Q: The starting design is an 81-residue minibinder against a MobC family plasmid mobilization relaxosome protein from Gordonia. How does it sit?

Target: MSAKSSIIHVRVKDDERAAVDEIRDFYSAKDASAAIRHAIKLTHRYVKKQRAKGEVGNPVREEPRSRPVRSESARWASLLTQSTASINRVGNNANQIARRVNSGEVVELQEFVAELRELVAQIQAGVHEHLQS

Starting binder: METLEERVEKAEELSENIDIDELKELLQEWLSILSEGIDELEEDLSIEKLYDFLYIYRLFSDFAEDFKEKVEEKEEEEEEQ

The two are predicted to dock like this:
């Protein structure tokens, strides 16, 4: 059943188009449509978080910089923060590779894909170790 | 049989509306999805497949940040009791 699909037509200004292109590059999205859908998801998630804070009335929990380092939560946070930091590096490398290929350069992807496999394996191992406890 | 794209769509929907106790199982599903995505990329080493995988990895990263925040919130609530 595909009755839930719809199209929204939006005229965008030049600076808004540039912003979509920047979002596309950051998220490694295939095209502008994918970039826009992802931006909608992130903004909707932000709105839901703000509504939840208003219902509780407690916005103070958003910046716990002085965190305890020995809780189970801190280990999860460290593992997952490492994975998100890796996304930025991988995305920048992928964009550079794509520009080189588009310019006609021959690029071998094997080492980059092996790096991706290693990153996923590290996350899997950390999660597996944590869930066994 | 579900395609990888269908698995991604389901995991993303669950990630938006799942409680903390179910998040650990969803984390394992996301990691299985990433592993399958790498397998597909290794079978067809192309820029197009690379971008397909990186999009999935970015979705996982968004879920991982949300997971982290929810775990930290739950532990803070338990310490206050």
């Amino acid at each position: 059943m595909s009755a839930k699909s719809s199209i929204i037509h939006v005229r965008v200004k030049d600076d808004e188009r540039a912003a979509v292109d920047e979002i596309r590059d950051f998220y490694s999205a295939k095209d502008a449509s994918a970039a826009i859908r992802h931006a909608i998801k992130l903004t909707h998630r932000y709105v839901k978080k703000q509504r939840a804070k208003g219902e509780v009335g407690n916005p103070v929990r958003e910046e716990p910089r002085s965190r305890p380092v020995r809780s189970e939560s801190a280990r999860w946070a460290s593992l997952l923060t490492q994975s998100t930091a890796s996304i930025n590096r991988v995305g920048n490398n992928a964009n550079q590779i794509a520009r080189r290929v588009n310019s006609g350069e021959v690029v071998e992807l094997q080492e980059f894909v092996a790096e991706l496999r290693e990153l996923v394996a590290q996350i899997q191992a950390g999660v597996h170790e944590h869930l066994q406890s | 049989m579900e395609t990888l794209e269908e698995r991604v769509e389901k995991a993303e929907e669950l990630s938006e509306n799942i409680d903390i106790d179910e998040l650990k199982e969803l984390l394992q599903e996301w990691l299985s999805i990433l592993s399958e995505g790498i397998d597909e990329l290794e079978e067809d080493l192309s820029i197009e497949k690379l971008y397909d995988f990186l999009y999935i990895y970015r979705l996982f990263s968004d879920f991982a940040e949300d997971f982290k925040e929810k775990v930290e919130e739950k532990e803070e609530e338990e310490e206050e009791q």

A: Its second and third helices form most of the interface. Binder Leu31, Leu34 and Ile38 line a target helix around Leu116, Val120 and Ile123, while binder Asp39 and Glu42 form salt bridges with target Arg117. All structures and binding changes here are computed predictions, not measurements.

Q: Binder Tyr51 rests against target Ser28 and Ala98. Should I prioritize tyrosine 51 to phenylalanine when choosing binders to make?

A: Yes, predicted binding rises sharply, and this becomes the current lead. Phe51 keeps both contacts and adds target Val101. Losing the hydroxyl may help the ring settle in this particular design, though neighboring contacts also rearrange.

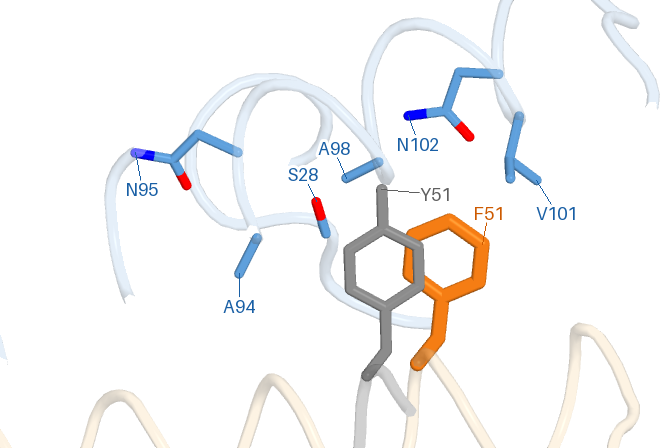
Tyrosine 51 (gray) to phenylalanine (orange), with target Ser28, Ala98 and Val101 in blue. Here and below, any dashes link polar atoms that lie close in one sampled model; only those that persist from model to model count as bonds in the text.

Q: Binder Lys68 lies against target Leu80 and Thr84. Will lysine 68 to glutamate let the binder engage more strongly?

A: No, much less strongly in the model. Glu68 keeps target Leu80 and hydrogen-bonds to target Thr81, but leaves Thr84. The shorter, oppositely charged side chain may fit this surface less well.

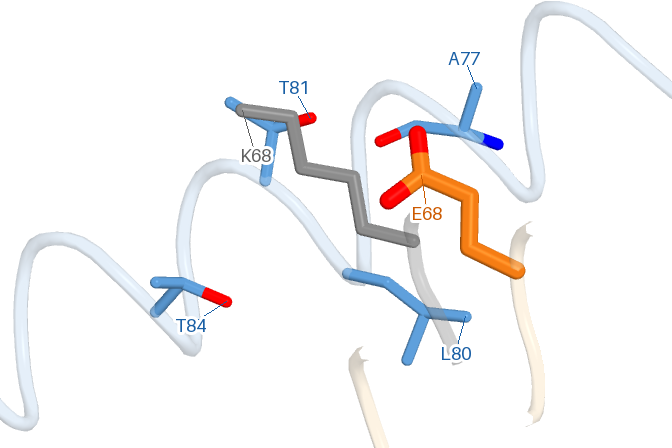
Lysine 68 to glutamate, beside target Leu80, Thr81 and Thr84.

Q: Binder Glu79, late in the third helix, has no lasting target contact. Does glutamate 79 to tyrosine do anything to binding?

A: Yes, it greatly weakens predicted binding. Tyr79 only grazes target Val69, while binder Phe51 and Tyr57 lose some packing. The local contacts do not explain the drop.

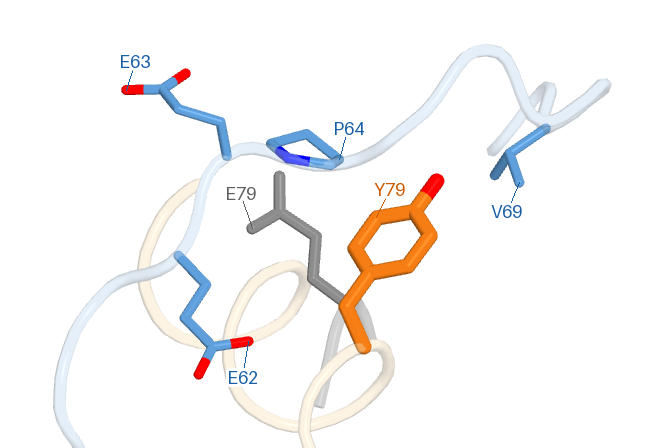
Glutamate 79 to tyrosine, near target Pro64 and Val69.

Q: Binder Leu31 meets target Ile123 and Gln124. Would leucine 31 to phenylalanine bind any differently from the current lead?

A: Yes, it is predicted to bind far more weakly. Phe31 keeps those partners and reaches target Val127, but the binder shifts position, suggesting that the ring is too bulky for the existing fit.

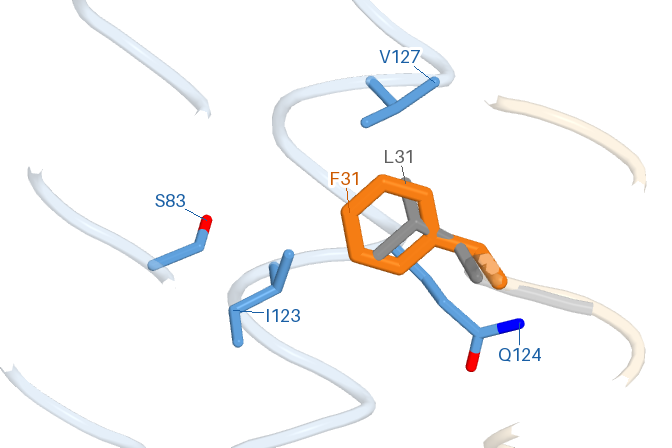
Leucine 31 to phenylalanine by target Ile123, Gln124 and Val127, with the old binder overlaid on the new pose.

Q: Besides that Leu31 packing, binder Asp62 forms a salt bridge with target Arg45. Explain what leucine 31 to isoleucine with aspartate 62 to asparagine does.

A: The pair severely impairs modelled binding. Ile31 still meets target Ile123 and Gln124, but Asn62 loses its hold and the binder shifts. The lost charge pair or isoleucine's different branching could be responsible; this trial cannot separate them.

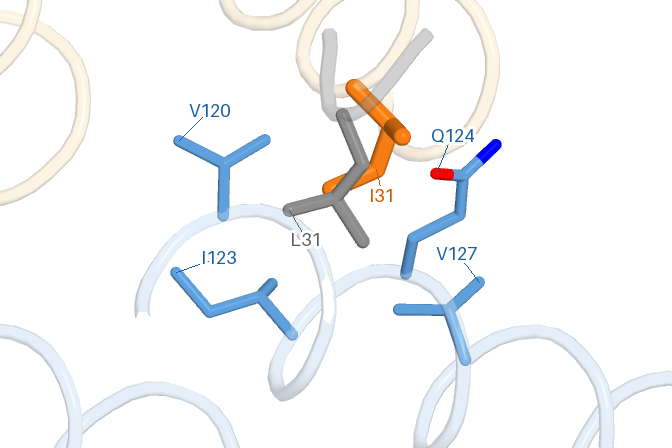
Leucine 31 to isoleucine, beside target Ile123 and Gln124.

Q: Binder Phe51 touches target Ser28, Ala98 and Val101. Does the phenylalanine 51 to lysine variant retain less affinity than the current lead?

A: Yes, its predicted affinity is far lower. Lys51 trades that packing for a hydrogen bond to target Asn102. A flexible, charged chain probably covers this largely nonpolar patch less well than a ring.

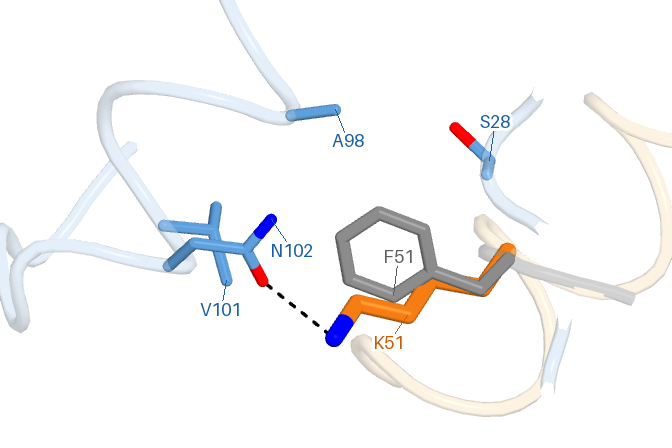
Phenylalanine 51 to lysine, near target Ala98, Val101 and Asn102.

Q: Binder Leu50, early in the third helix, contacts target Leu109 and Phe112. Should I prioritize leucine 50 to phenylalanine?

A: Yes, computed binding rises, and Phe50 joins Phe51 in the current lead. It keeps both partners and adds target Ala94, Ile97 and Ala98. The larger ring appears to fill a hydrophobic space between target helices.

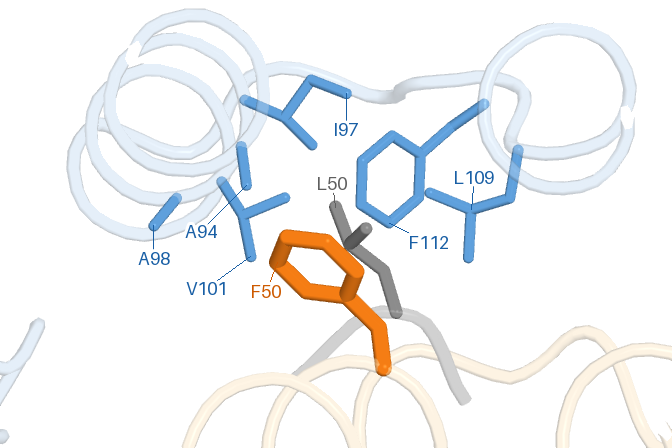
Leucine 50 to phenylalanine, among target Ala94, Ile97, Ala98, Leu109 and Phe112.

Q: Binder Glu72 grazes target Thr81, and binder Glu75 brushes target Ser73, Ala74 and Ala77. Will glutamate 72 to phenylalanine with glutamate 75 to valine engage the target more strongly?

A: Yes, more strongly by prediction, and both enter the current lead. Phe72 lies against target Glu63 and Ala77, Val75 meets target Ser73, and binder Glu78 gains a hydrogen bond to target Ser71. Replacing loosely engaged charges with nonpolar packing may help, but neither substitution can be credited alone.

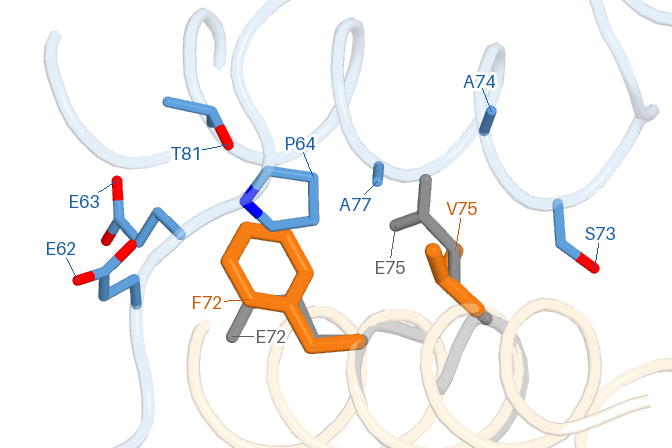
Glutamate 72 to phenylalanine and glutamate 75 to valine near target Glu63, Ser73 and Ala77, with the old binder overlaid on the new pose.

Q: Binder Glu80, near the chain's end, has no regular target partner. Does glutamate 80 to asparagine affect binding at all?

A: Not really, it is predicted to be neutral. Asn80 also stays clear of the target, probably explaining why, and the current lead keeps glutamate.

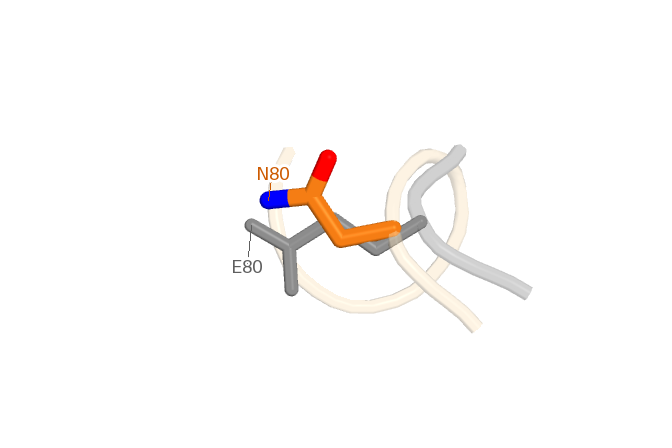
Glutamate 80 to asparagine, with no target residue close enough to draw.

Q: Binder Ile47, at the start of the third helix, touches target Val101. Would isoleucine 47 to asparagine bind any differently?

A: No, essentially no differently in the model, so Ile47 stays. Asn47 still touches target Val101, suggesting that this contact does not require a hydrophobic side chain.

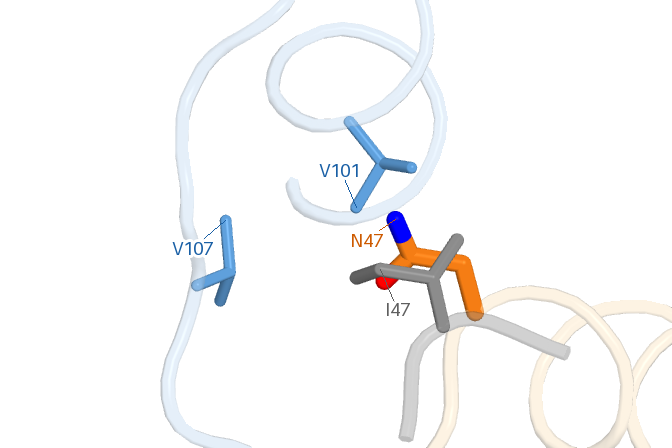
Isoleucine 47 to asparagine, near target Val101 and Val107.

Q: Binder Leu23, in the second helix, makes no sustained target contact. Explain what leucine 23 to glycine does.

A: It enhances predicted binding and joins the current lead. Gly23 is also off the interface, though binder Glu12 gains packing against target Lys41. Glycine usually destabilizes helices and might let this one adjust, but the contacts offer no clear explanation.

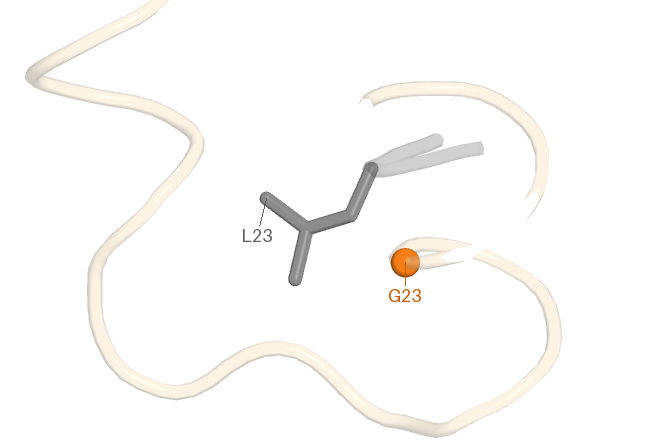
Leucine 23 to glycine, with no target residue close enough to draw.

Q: Binder Glu42 touches target Val113 and pairs with target Arg117; binder Asp66 pairs with target Arg45. Does glutamate 42 to glutamine with aspartate 66 to glutamate leave less affinity?

A: No, predicted affinity is about the same, and neither is kept. Gln42 still touches Val113 and now hydrogen-bonds to Arg117, while Glu66 preserves the salt bridge. Both target arginines retain a partner, which may be enough.

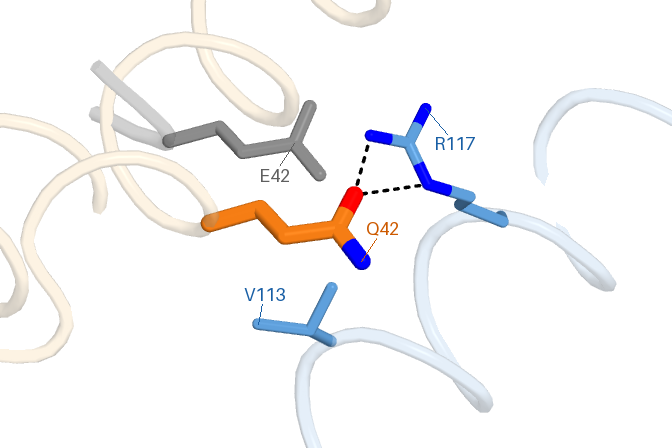
Glutamate 42 to glutamine, beside target Val113 and Arg117.

Q: Binder Lys24 forms a salt bridge with target Glu72 and leans on target Trp76. Should I prioritize lysine 24 to leucine?

A: There is no particular reason to; expected binding is unchanged, and Lys24 stays. Leu24 contacts target Trp76, Val127 and Leu131, so added hydrophobic packing may offset the lost salt bridge.

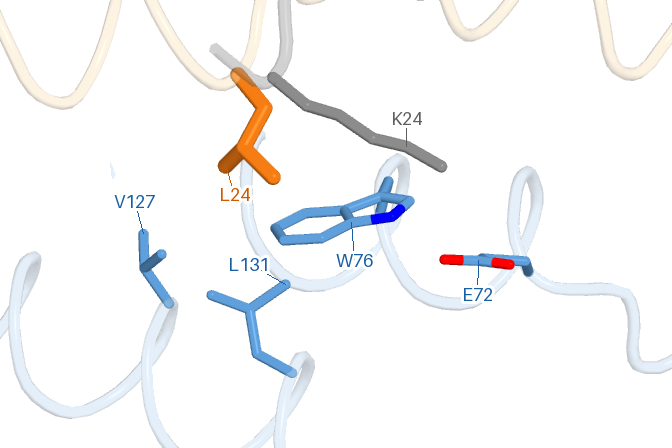
Lysine 24 to leucine, among target Glu72, Trp76, Val127 and Leu131.

Q: Binder Phe53 rests on target Leu116. Will phenylalanine 53 to glutamine let the binder engage more strongly?

A: No, about as strongly by prediction, so Phe53 remains. Gln53 only skims Leu116, while binder Phe72 and Val75 pick up target Pro64. The ring's contact may be minor, or gains elsewhere may compensate.

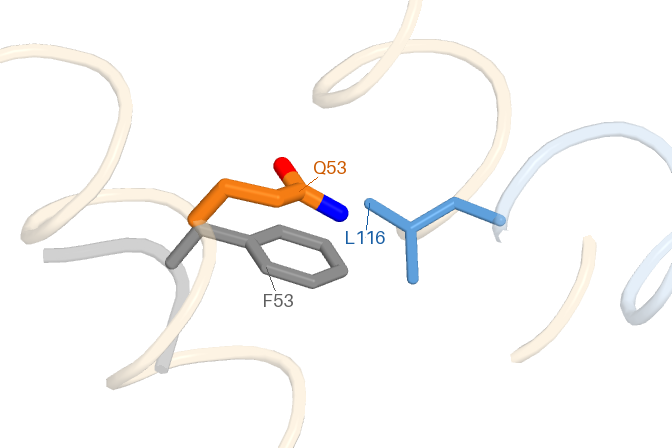
Phenylalanine 53 to glutamine, beside target Leu116.

Q: Binder Phe51 now contacts target Ser28, Lys30, Ala98 and Val101. Does phenylalanine 51 to tyrosine do anything to binding?

A: Not really, it is neutral in the model, and Phe51 stays. Tyr51 keeps target Val101 and hydrogen-bonds to target Asn102, perhaps balancing the lost packing. Phenylalanine's large earlier advantage therefore seems to depend on the surrounding design.

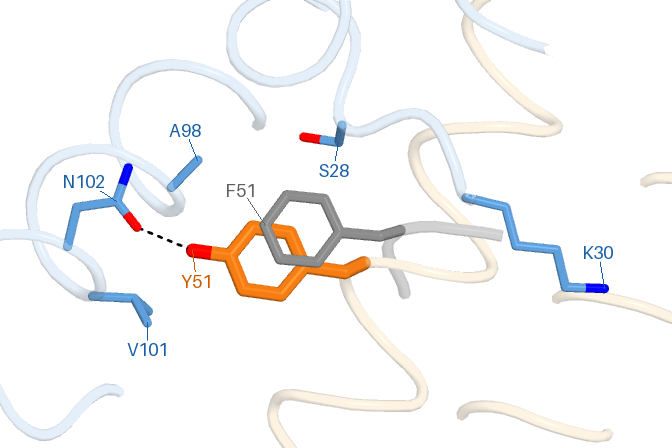
Phenylalanine 51 to tyrosine, near target Ser28, Val101 and Asn102.

Q: Binder Ile47 still meets target Val101. Would isoleucine 47 to glutamate bind any differently from the current lead?

A: No, computed binding is essentially the same, and it is not adopted. Glu47 keeps that contact, as asparagine does, so the position is probably exposed enough to tolerate charge.

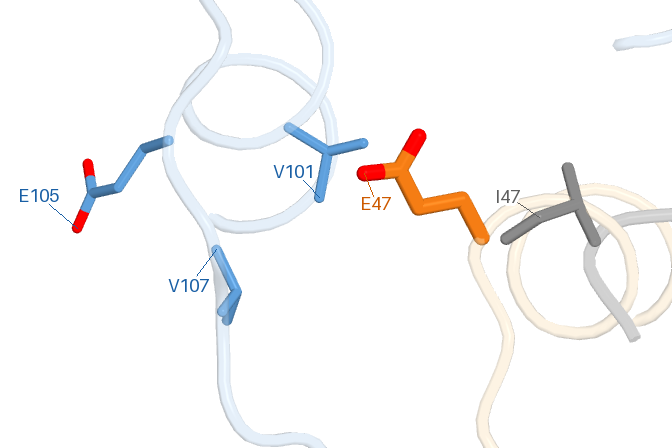
Isoleucine 47 to glutamate, near target Val101, Glu105 and Val107.

Q: Binder Glu80 remains without a target partner. Explain what glutamate 80 to leucine does.

A: It leaves predicted binding unchanged and is not carried forward. The leucine finds no partner either, and a hydrophobic side chain presumably adds little with nothing to cover.

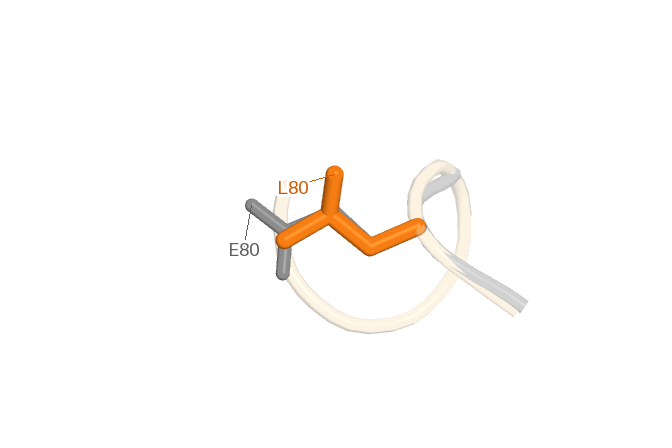
Glutamate 80 to leucine, with the old binder overlaid on the new pose and no target residue nearby.

Q: Binder Glu12, in the first helix, forms a salt bridge with target Lys41. Binder Arg58 touches target Tyr27 and hydrogen-bonds to target Asn95. Does glutamate 12 to alanine with arginine 58 to tyrosine leave less affinity?

A: No, modelled affinity is about the same, so the current lead stands. Ala12 loses the bridge and just brushes target Arg45, while Tyr58 reproduces both of arginine's interactions. The bridge may be dispensable, although opposing effects could cancel.

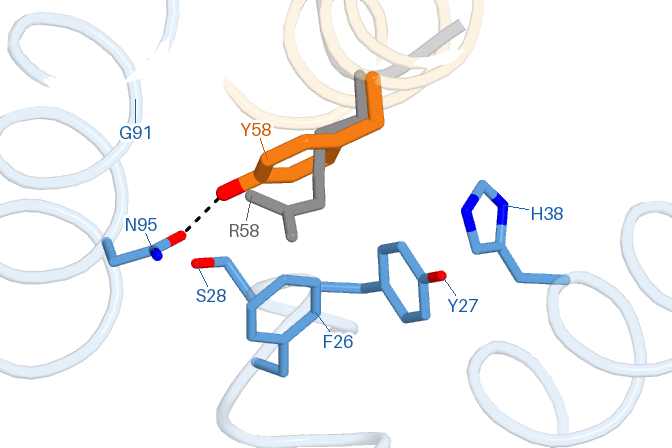
Arginine 58 to tyrosine, near target Phe26, Tyr27 and Asn95.

Q: Which design comes out best overall?

A: The one combining leucine 23 to glycine, leucine 50 to phenylalanine, tyrosine 51 to phenylalanine, glutamate 72 to phenylalanine and glutamate 75 to valine. It is predicted to bind far better than the start, with a confidently modelled interface.

Its sequence: METLEERVEKAEELSENIDIDEGKELLQEWLSILSEGIDELEEDLSIEKFFDFLYIYRLFSDFAEDFKEKVFEKVEEEEEQ

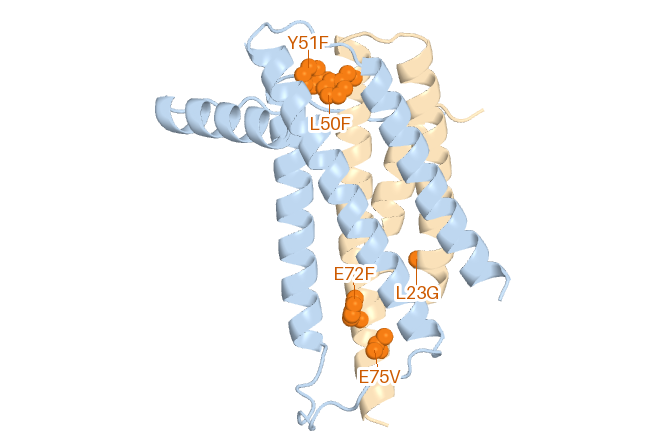
The final complex, with the target pale blue, the binder pale orange and side chains that differ from the start as orange spheres.

Q: What does this target want from a binder?

A: The predictions favor a hydrophobic face bordered by polar contacts. On the binder, that means phenylalanine at 50, reaching between target Ile97 and Phe112, and an aromatic ring at 51 against target Val101. They also favor binder Leu31 against target Ile123 and binder Lys68 against target Leu80 and Thr84. Binder Phe72 and Val75 help as a pair, and Gly23 helps for unclear reasons.

Binder Leu34, Ile38 and Tyr57 supply further packing, though no trial substitutes them, and acidic binder residues face target Arg45 and Arg117. Binder positions 24, 47, 53 and 80 tolerate the substitutions tried.

The predictions argue against lysine at binder position 51, glutamate at 68, phenylalanine at 31, tyrosine at 79, and isoleucine at 31 combined with asparagine at 62. As lysine at 51 and glutamate at 68 suggest, a new hydrogen bond need not repay the packing it displaces.